The target is a sugar phosphate isomerase from Actinomycetes, or possibly one domain of it.

Target sequence: MTGKGALGNGWSADEAARAKLLAGVSAAEIAELYRYGDTHEKLAILKALELEDIEQAVGSHGTALIEDAIRTNDQRLLAAALGPYATKHLSRTAFRQAVLKCVFAGVPLAAVDGLPERADDELRRMMADFAAERRAAGRSVPVDLQPYLEG

Starting minibinder: SELEELLSYFFDEETRRTFFAFLLADDDEDSIDGKRFIAYLLKHRLRKAFEEFEEEEFSEEEREERREKYAKLERYIERMIERFEEAEEEQ

Backbone model:
């Protein structure tokens, strides 16, 4: 039986217009938008990456933005970089380094998406080294690091 | 409306539809970050369209008219972005 579902596939005109706008987004355009954006623009871009239609449009091109945000010393950008998109797209090695940067920068570890499940033995060892260095220097260890030191 | 006319000067019908239906008309409770992203994308594309225009040869009167329309539309987009940022901070 020939169906006529193409006319009634559930897409609204508004959804089609948004899909067409987003389909024209390139890696170069997103990089330029991010590069020249102020902090609020950068934050909005990073937070939007977890949204299904934005993630679909951007694909893996968002990892360059995540990595750029991780390279800065801005705590808000670092925290925003480590949301659900990073969980899907960032390598294990890059994730460990980003978490350590959060620890050094004072970003609360609660801001890091999926950290309890993603803290492997290597990351926990790296956290333990940080804690040992702080204690040797006579400094306190951030309290949110404690759950990861006991494993 | 004046906003719709300004949009039509720079953007195609589908982009205008996104602006009105997604960014202005109704709250989609799970899309504030998406709305902000699309608004910043539109602002970026508006700037690019205007920069390409400035590289062409037009009379000074034509250039001034386009600058005025660009400034008005950019201000509308910026005010919308500010509203999205205020909504995010309240929650």
């Amino acid at each position: 039986m020939t169906g006529k579902g193409a006319l009634g596939n559930g897409w609204s005109a508004d959804e089609a217009a948004r899909a067409k706008l987003l389909a024209g987004v390139s890696a170069a355009e997103i990089a330029e938008l991010y590069r020249y954006g102020d902090t609020h623009e950068k934050l909005a871009i990073l937070k939007a990456l977890e949204l299904e239609d934005i993630e679909q449009a951007v694909g893996s091109h968002g990892t360059a933005l995540i990595e750029d945000a991780i390279r800065t010393n801005d705590q808000r950008l670092l925290a925003a970089a480590l949301g659900p998109y990073a969980t899907k797209h960032l390598s294990r090695t890059a994730f460990r380094q980003a978490v350590l940067k959060c620890v050094f920068a004072g970003v609360p570890l609660a801001a890091v998406d999926g950290l309890p499940e993603r803290a492997d033995d290597e990351l926990r060892r790296m956290m333990a080294d940080f804690a040992a260095e702080r204690r040797a220097a006579g400094r306190s260890v951030p309290v949110d690091l404690q759950p990861y030191l006991e494993g | 409306s004046e906003l719709e006319e300004l949009l039509s000067y720079f953007f195609d019908e589908e982009t205008r539809r996104t602006f009105f239906a997604f960014l202005l008309a109704d709250d989609d409770e799970d899309s504030i970050d998406g709305k902000r992203f699309i608004a910043y994308l539109l602002k970026h594309r508006l700037r690019k369209a205007f920069e390409e225009f400035e590289e062409e040869e037009f009379s000074e009167e034509e250039r001034e008219e386009r600058r005025e329309k660009y400034a008005k539309l950019e201000r509308y987009i910026e005010r919308m972005i500010e509203r999205f940022e205020e909504a995010e901070e309240e929650q």

All structures and binding outcomes here come from computation rather than experiment.

## Positions 36 and 88

What happens when the binder swaps arginine 36 to leucine and glutamate 88 to glutamine?

The pair is expected to enhance affinity, and this variant becomes the parent. Arg36 rested against the target's Ala44, and Glu88 formed a salt bridge with its Lys47, whereas the replacements only graze those partners. The binder's Asp33 also nears the like-charged target Glu50. These contacts do not explain the gain.

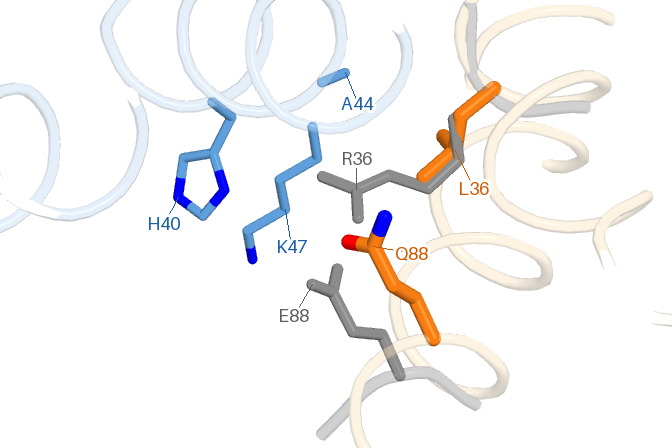
Arginine 36 to leucine and glutamate 88 to glutamine near His40, Ala44 and Lys47, with old side chains gray, new ones orange and target residues blue. In every panel, a dashed line is a polar contact in that particular model; the discussion ignores those that don't recur across predictions.

## Positions 40 and 85

How does the parent fare with tyrosine 40 to isoleucine and glutamate 85 to isoleucine?

Predicted affinity falls sharply, so both swaps are dropped. Tyr40 lay against the target's Glu41 and Ala44, while Glu85 brushed its His40. The variant cannot be placed reliably, and the loss could stem from either swap.

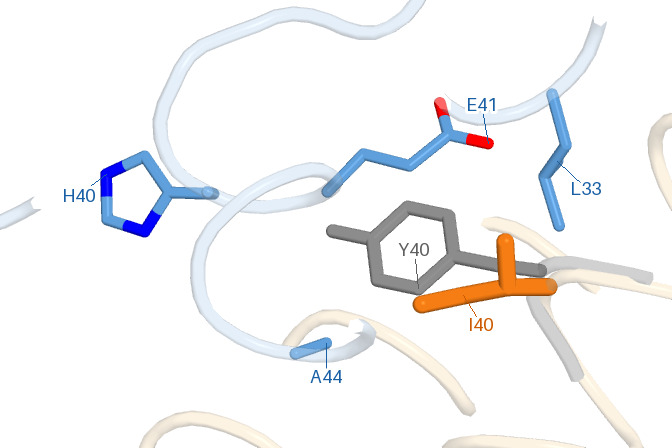
Tyrosine 40 to isoleucine, overlaid on the parent's pose near target Leu33, His40, Glu41 and Ala44.

## Position 41

What does leucine 41 to alanine do?

It is expected to reduce affinity greatly, and Leu41 stays. The leucine pressed against the target's Glu29, but with alanine no dependable binding arrangement emerges. A methyl group probably leaves too much space unfilled.

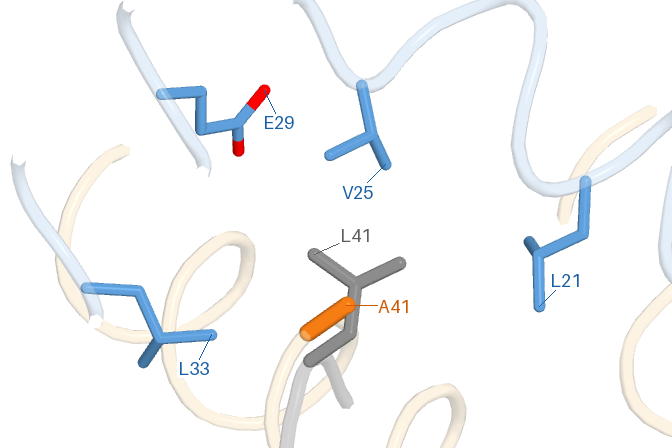
Leucine 41 to alanine near target Leu21, Val25, Glu29 and Leu33.

## Positions 14 and 40

What follows from glutamate 14 to glutamine together with tyrosine 40 to histidine?

A large reduction in affinity is expected, leaving the parent unchanged. Glu14 formed a salt bridge with the target's Lys20, which neutral glutamine hardly reaches. Histidine keeps tyrosine's contacts with target Glu41 and Ala44, but the binder's Leu41 loses touch with target Glu29. The missing charge pair may matter, though the swaps' effects cannot be separated.

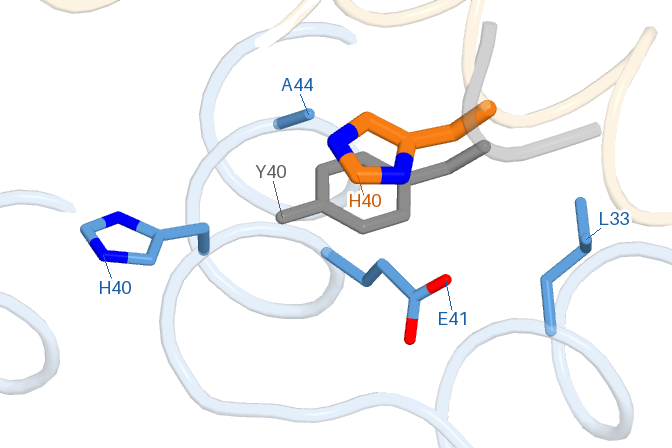
Tyrosine 40 to histidine near target Leu33, His40, Glu41 and Ala44.

## Position 48

How does lysine 48 to asparagine affect binding?

This swap is expected to reduce affinity steeply and is discarded. Lys48 made a salt bridge with the target's Glu32, and the variant's placement is uncertain. Asparagine, short and neutral, presumably cannot replace that attraction.

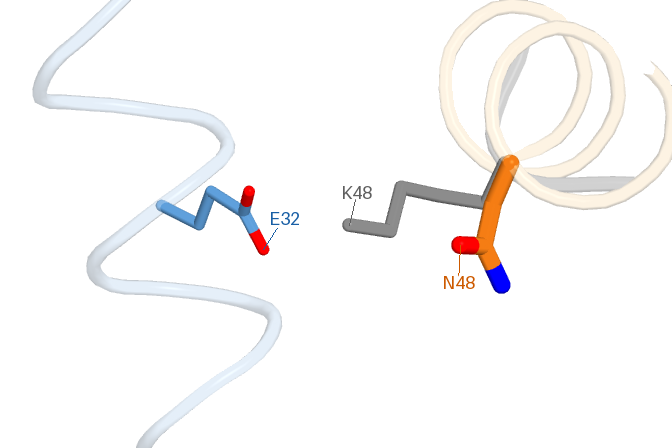
Lysine 48 to asparagine, overlaid on the parent's pose near target Glu32.

## Positions 48 and 85

What about lysine 48 to glutamate with glutamate 85 to threonine?

Expected affinity drops far below the parent's, so neither is kept. The bridge to target Glu32 and the faint contact with target His40 give way to an unreliable model. An acid facing Glu32 would likely be repelled, consistent with a need for positive charge at 48, although threonine may contribute.

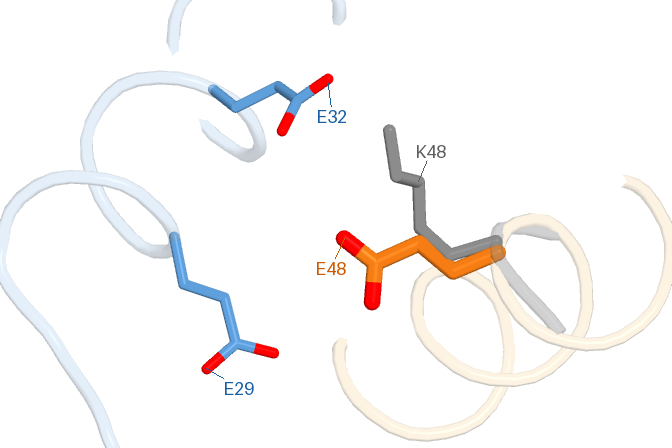
Lysine 48 to glutamate, overlaid on the parent's pose near target Glu29 and Glu32.

## Position 14

What is the effect of glutamate 14 to arginine?

A severe loss of affinity is predicted, and Glu14 remains. Arginine puts a positive charge where glutamate paired with the target's Lys20, and no convincing complex results. With this swap made alone, the case for an acid here is stronger.

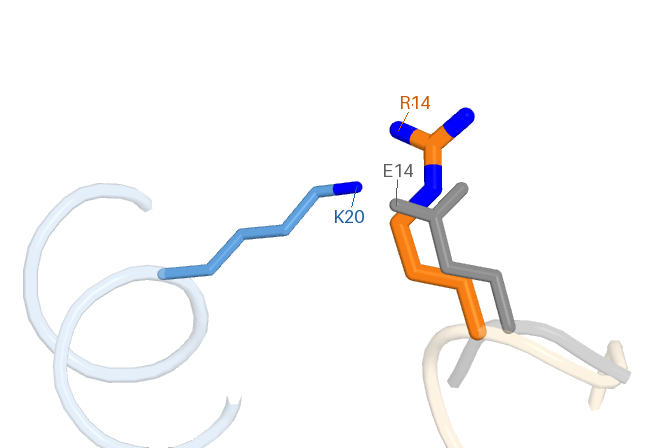
Glutamate 14 to arginine, overlaid on the parent's pose near target Lys20.

## Positions 34 and 84

How do glycine 34 to leucine and phenylalanine 84 to tyrosine play out?

Together they are expected to enhance affinity, giving a new parent. Gly34 scarcely met the target's Leu51, whereas leucine nestles against both Leu22 and Leu51. Neither ring at 84 touches the target consistently. Added hydrophobic contact is a plausible cause, and leucine also suits a helix better than glycine, but neither swap is tested alone.

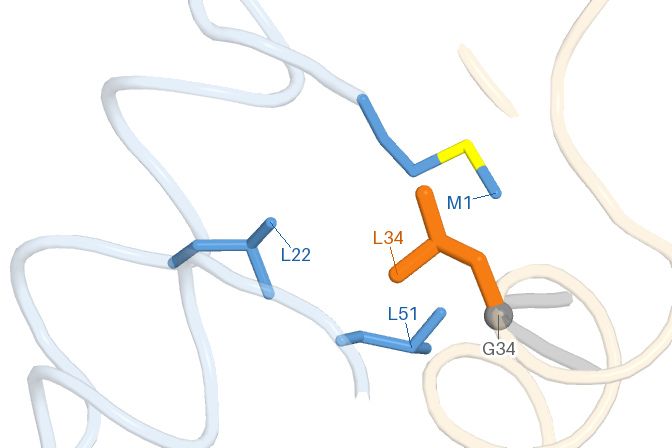
Glycine 34 to leucine near target Met1, Leu22 and Leu51.

## Position 85

What comes of glutamate 85 to aspartate?

The change is expected to reduce affinity markedly and is not retained. In this parent Glu85 leans on the target's His40, but the variant has no trustworthy placement. Aspartate keeps the charge, so its shorter reach or poorer fit to a helix may be responsible.

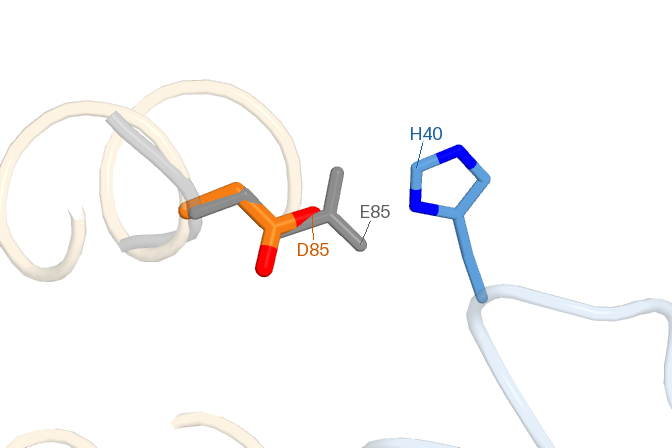
Glutamate 85 to aspartate, overlaid on the parent's pose near target His40.

## Positions 37 and 45

What results from phenylalanine 37 to isoleucine plus arginine 45 to phenylalanine?

This combination is expected to reduce affinity, so the parent stands. Isoleucine keeps the ring's contacts with target Ala48 and Ile54 but trades Ile30 for Ile45. At binder position 45, a salt bridge to target Glu29 becomes nonpolar contact with Leu21, Val25 and Glu29. The binder's His44 also leaves target Glu32. The new packing apparently fails to offset these losses.

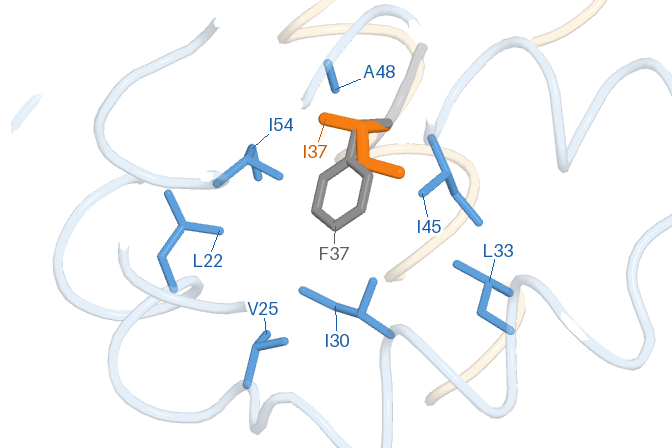
Phenylalanine 37 to isoleucine near target residues including Ile30, Ile45, Ala48 and Ile54.

## Positions 30 and 40

How does the binder respond to aspartate 30 to glutamate and tyrosine 40 to arginine?

Much weaker binding is predicted, and both are set aside. Asp30 bridged to the target's Arg18, and Tyr40 covered its His40, Glu41 and Ala44. The variant's position is too uncertain to show new contacts. Every variant replacing Tyr40 fares badly, suggesting its broad ring matters, but each carries a second swap.

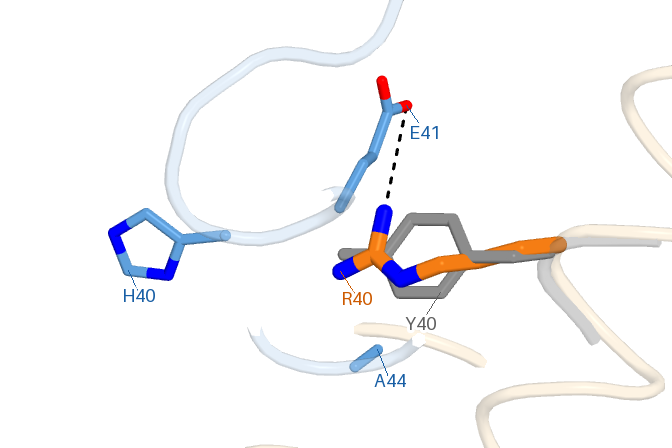
Tyrosine 40 to arginine near target His40, Glu41 and Ala44.

## Position 25

What does alanine 25 to glutamate bring?

Affinity is expected to stay about the same, and the parent is kept. Alanine skimmed the target's Asp14, and glutamate only skims its Lys4. The binder's Gln88 gains a hydrogen bond to target Lys47 without evident benefit. Loop position 25 seems peripheral.

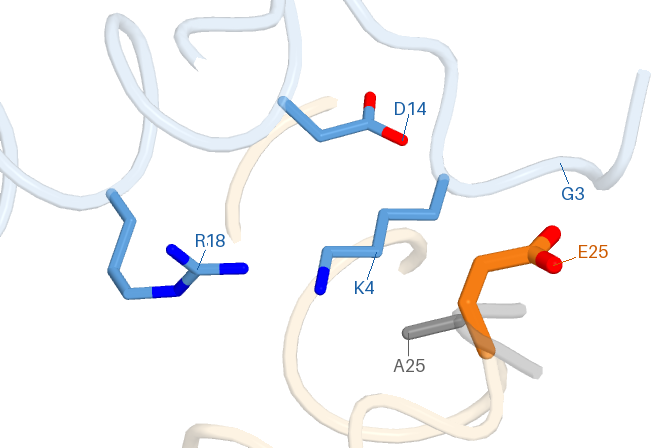
Alanine 25 to glutamate near target Gly3, Lys4, Asp14 and Arg18.

## Positions 14 and 45

Where do glutamate 14 to tryptophan and arginine 45 to histidine lead?

They are expected to reduce affinity and are not carried forward. Tryptophan gives up the bridge to target Lys20 and settles against Ala16 and Ala17. Histidine offers target Glu29 a hydrogen bond in place of a salt bridge, and the binder's Gln88 again bonds to target Lys47. The new contacts may only partly compensate for the lost charge pairs.

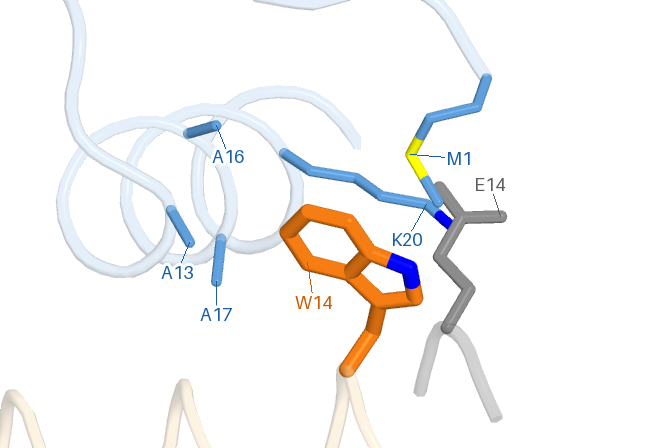
Glutamate 14 to tryptophan near target residues including Ala16, Ala17 and Lys20.

## Position 45

What if the only swap is arginine 45 to threonine?

Affinity is expected to fall heavily, so Arg45 stays. Its bridge to target Glu29 is gone, and the variant finds no reliable fit. Arginine's charge and reach probably both count. The milder losses with phenylalanine and histidine may reflect their still touching Glu29, though each came with another swap.

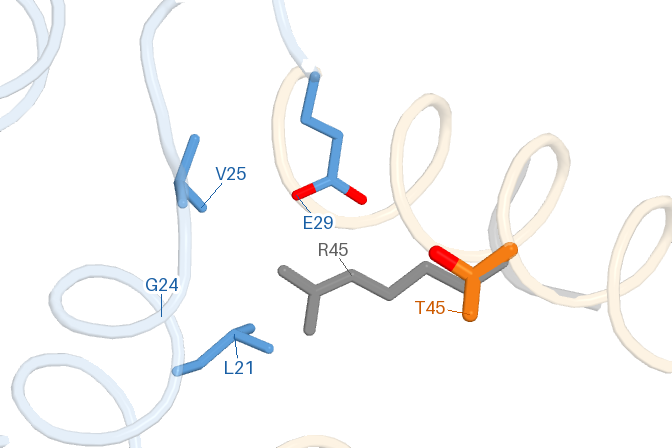
Arginine 45 to threonine, overlaid on the parent's pose near target Leu21, Gly24, Val25 and Glu29.

## Position 18

How does threonine 18 to glycine turn out?

It is expected to enhance affinity and is adopted. Threonine sat against the target's Ala17 and Lys20, while glycine just grazes Ala17 and Leu21. The binder's Ala21 now contacts target Arg18 and forms a backbone hydrogen bond with it, and binder Phe22 reaches target Leu21. Removing the side chain may let the helix settle closer.

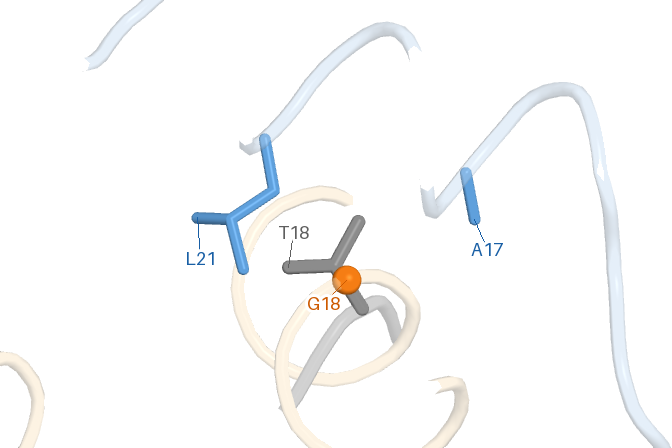
Threonine 18 to glycine near target Ala17 and Leu21, with the old binder overlaid on the new pose.

## What the target wants

The best design carries Gly18, Leu34, Leu36, Tyr84 and Gln88. Its interface is modelled with confidence, and its predicted affinity far exceeds that of the starting binder.

Final sequence: SELEELLSYFFDEETRRGFFAFLLADDDEDSIDLKLFIAYLLKHRLRKAFEEFEEEEFSEEEREERREKYAKLERYIERMIERYEEAQEEQ

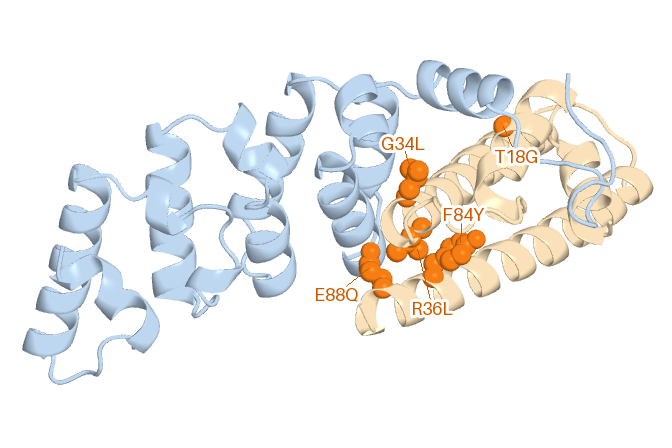
The whole final complex, with the target pale blue, the binder pale orange and side chains that differ from the start as orange spheres.

The predictions favor complementary charges: binder Glu14 facing target Lys20, Arg45 facing Glu29, and Lys48 facing Glu32. Binder Asp30 also pairs with target Arg18, though it is never changed alone.

They also favor substantial side chains along the binder's third helix: Leu41 against target Glu29 and, on evidence from paired swaps, Leu34 against Leu51, Phe37 among Ile30, Ile45, Ala48 and Ile54, and Tyr40 over His40, Glu41 and Ala44. Elsewhere, the binder does best with minimal bulk at 18 and a full-length glutamate at 85, beside target His40.

The predictions weigh against neutralizing or reversing the charges at 14, 45 and 48, shortening Leu41 or Glu85, and, more tentatively, replacing Tyr40.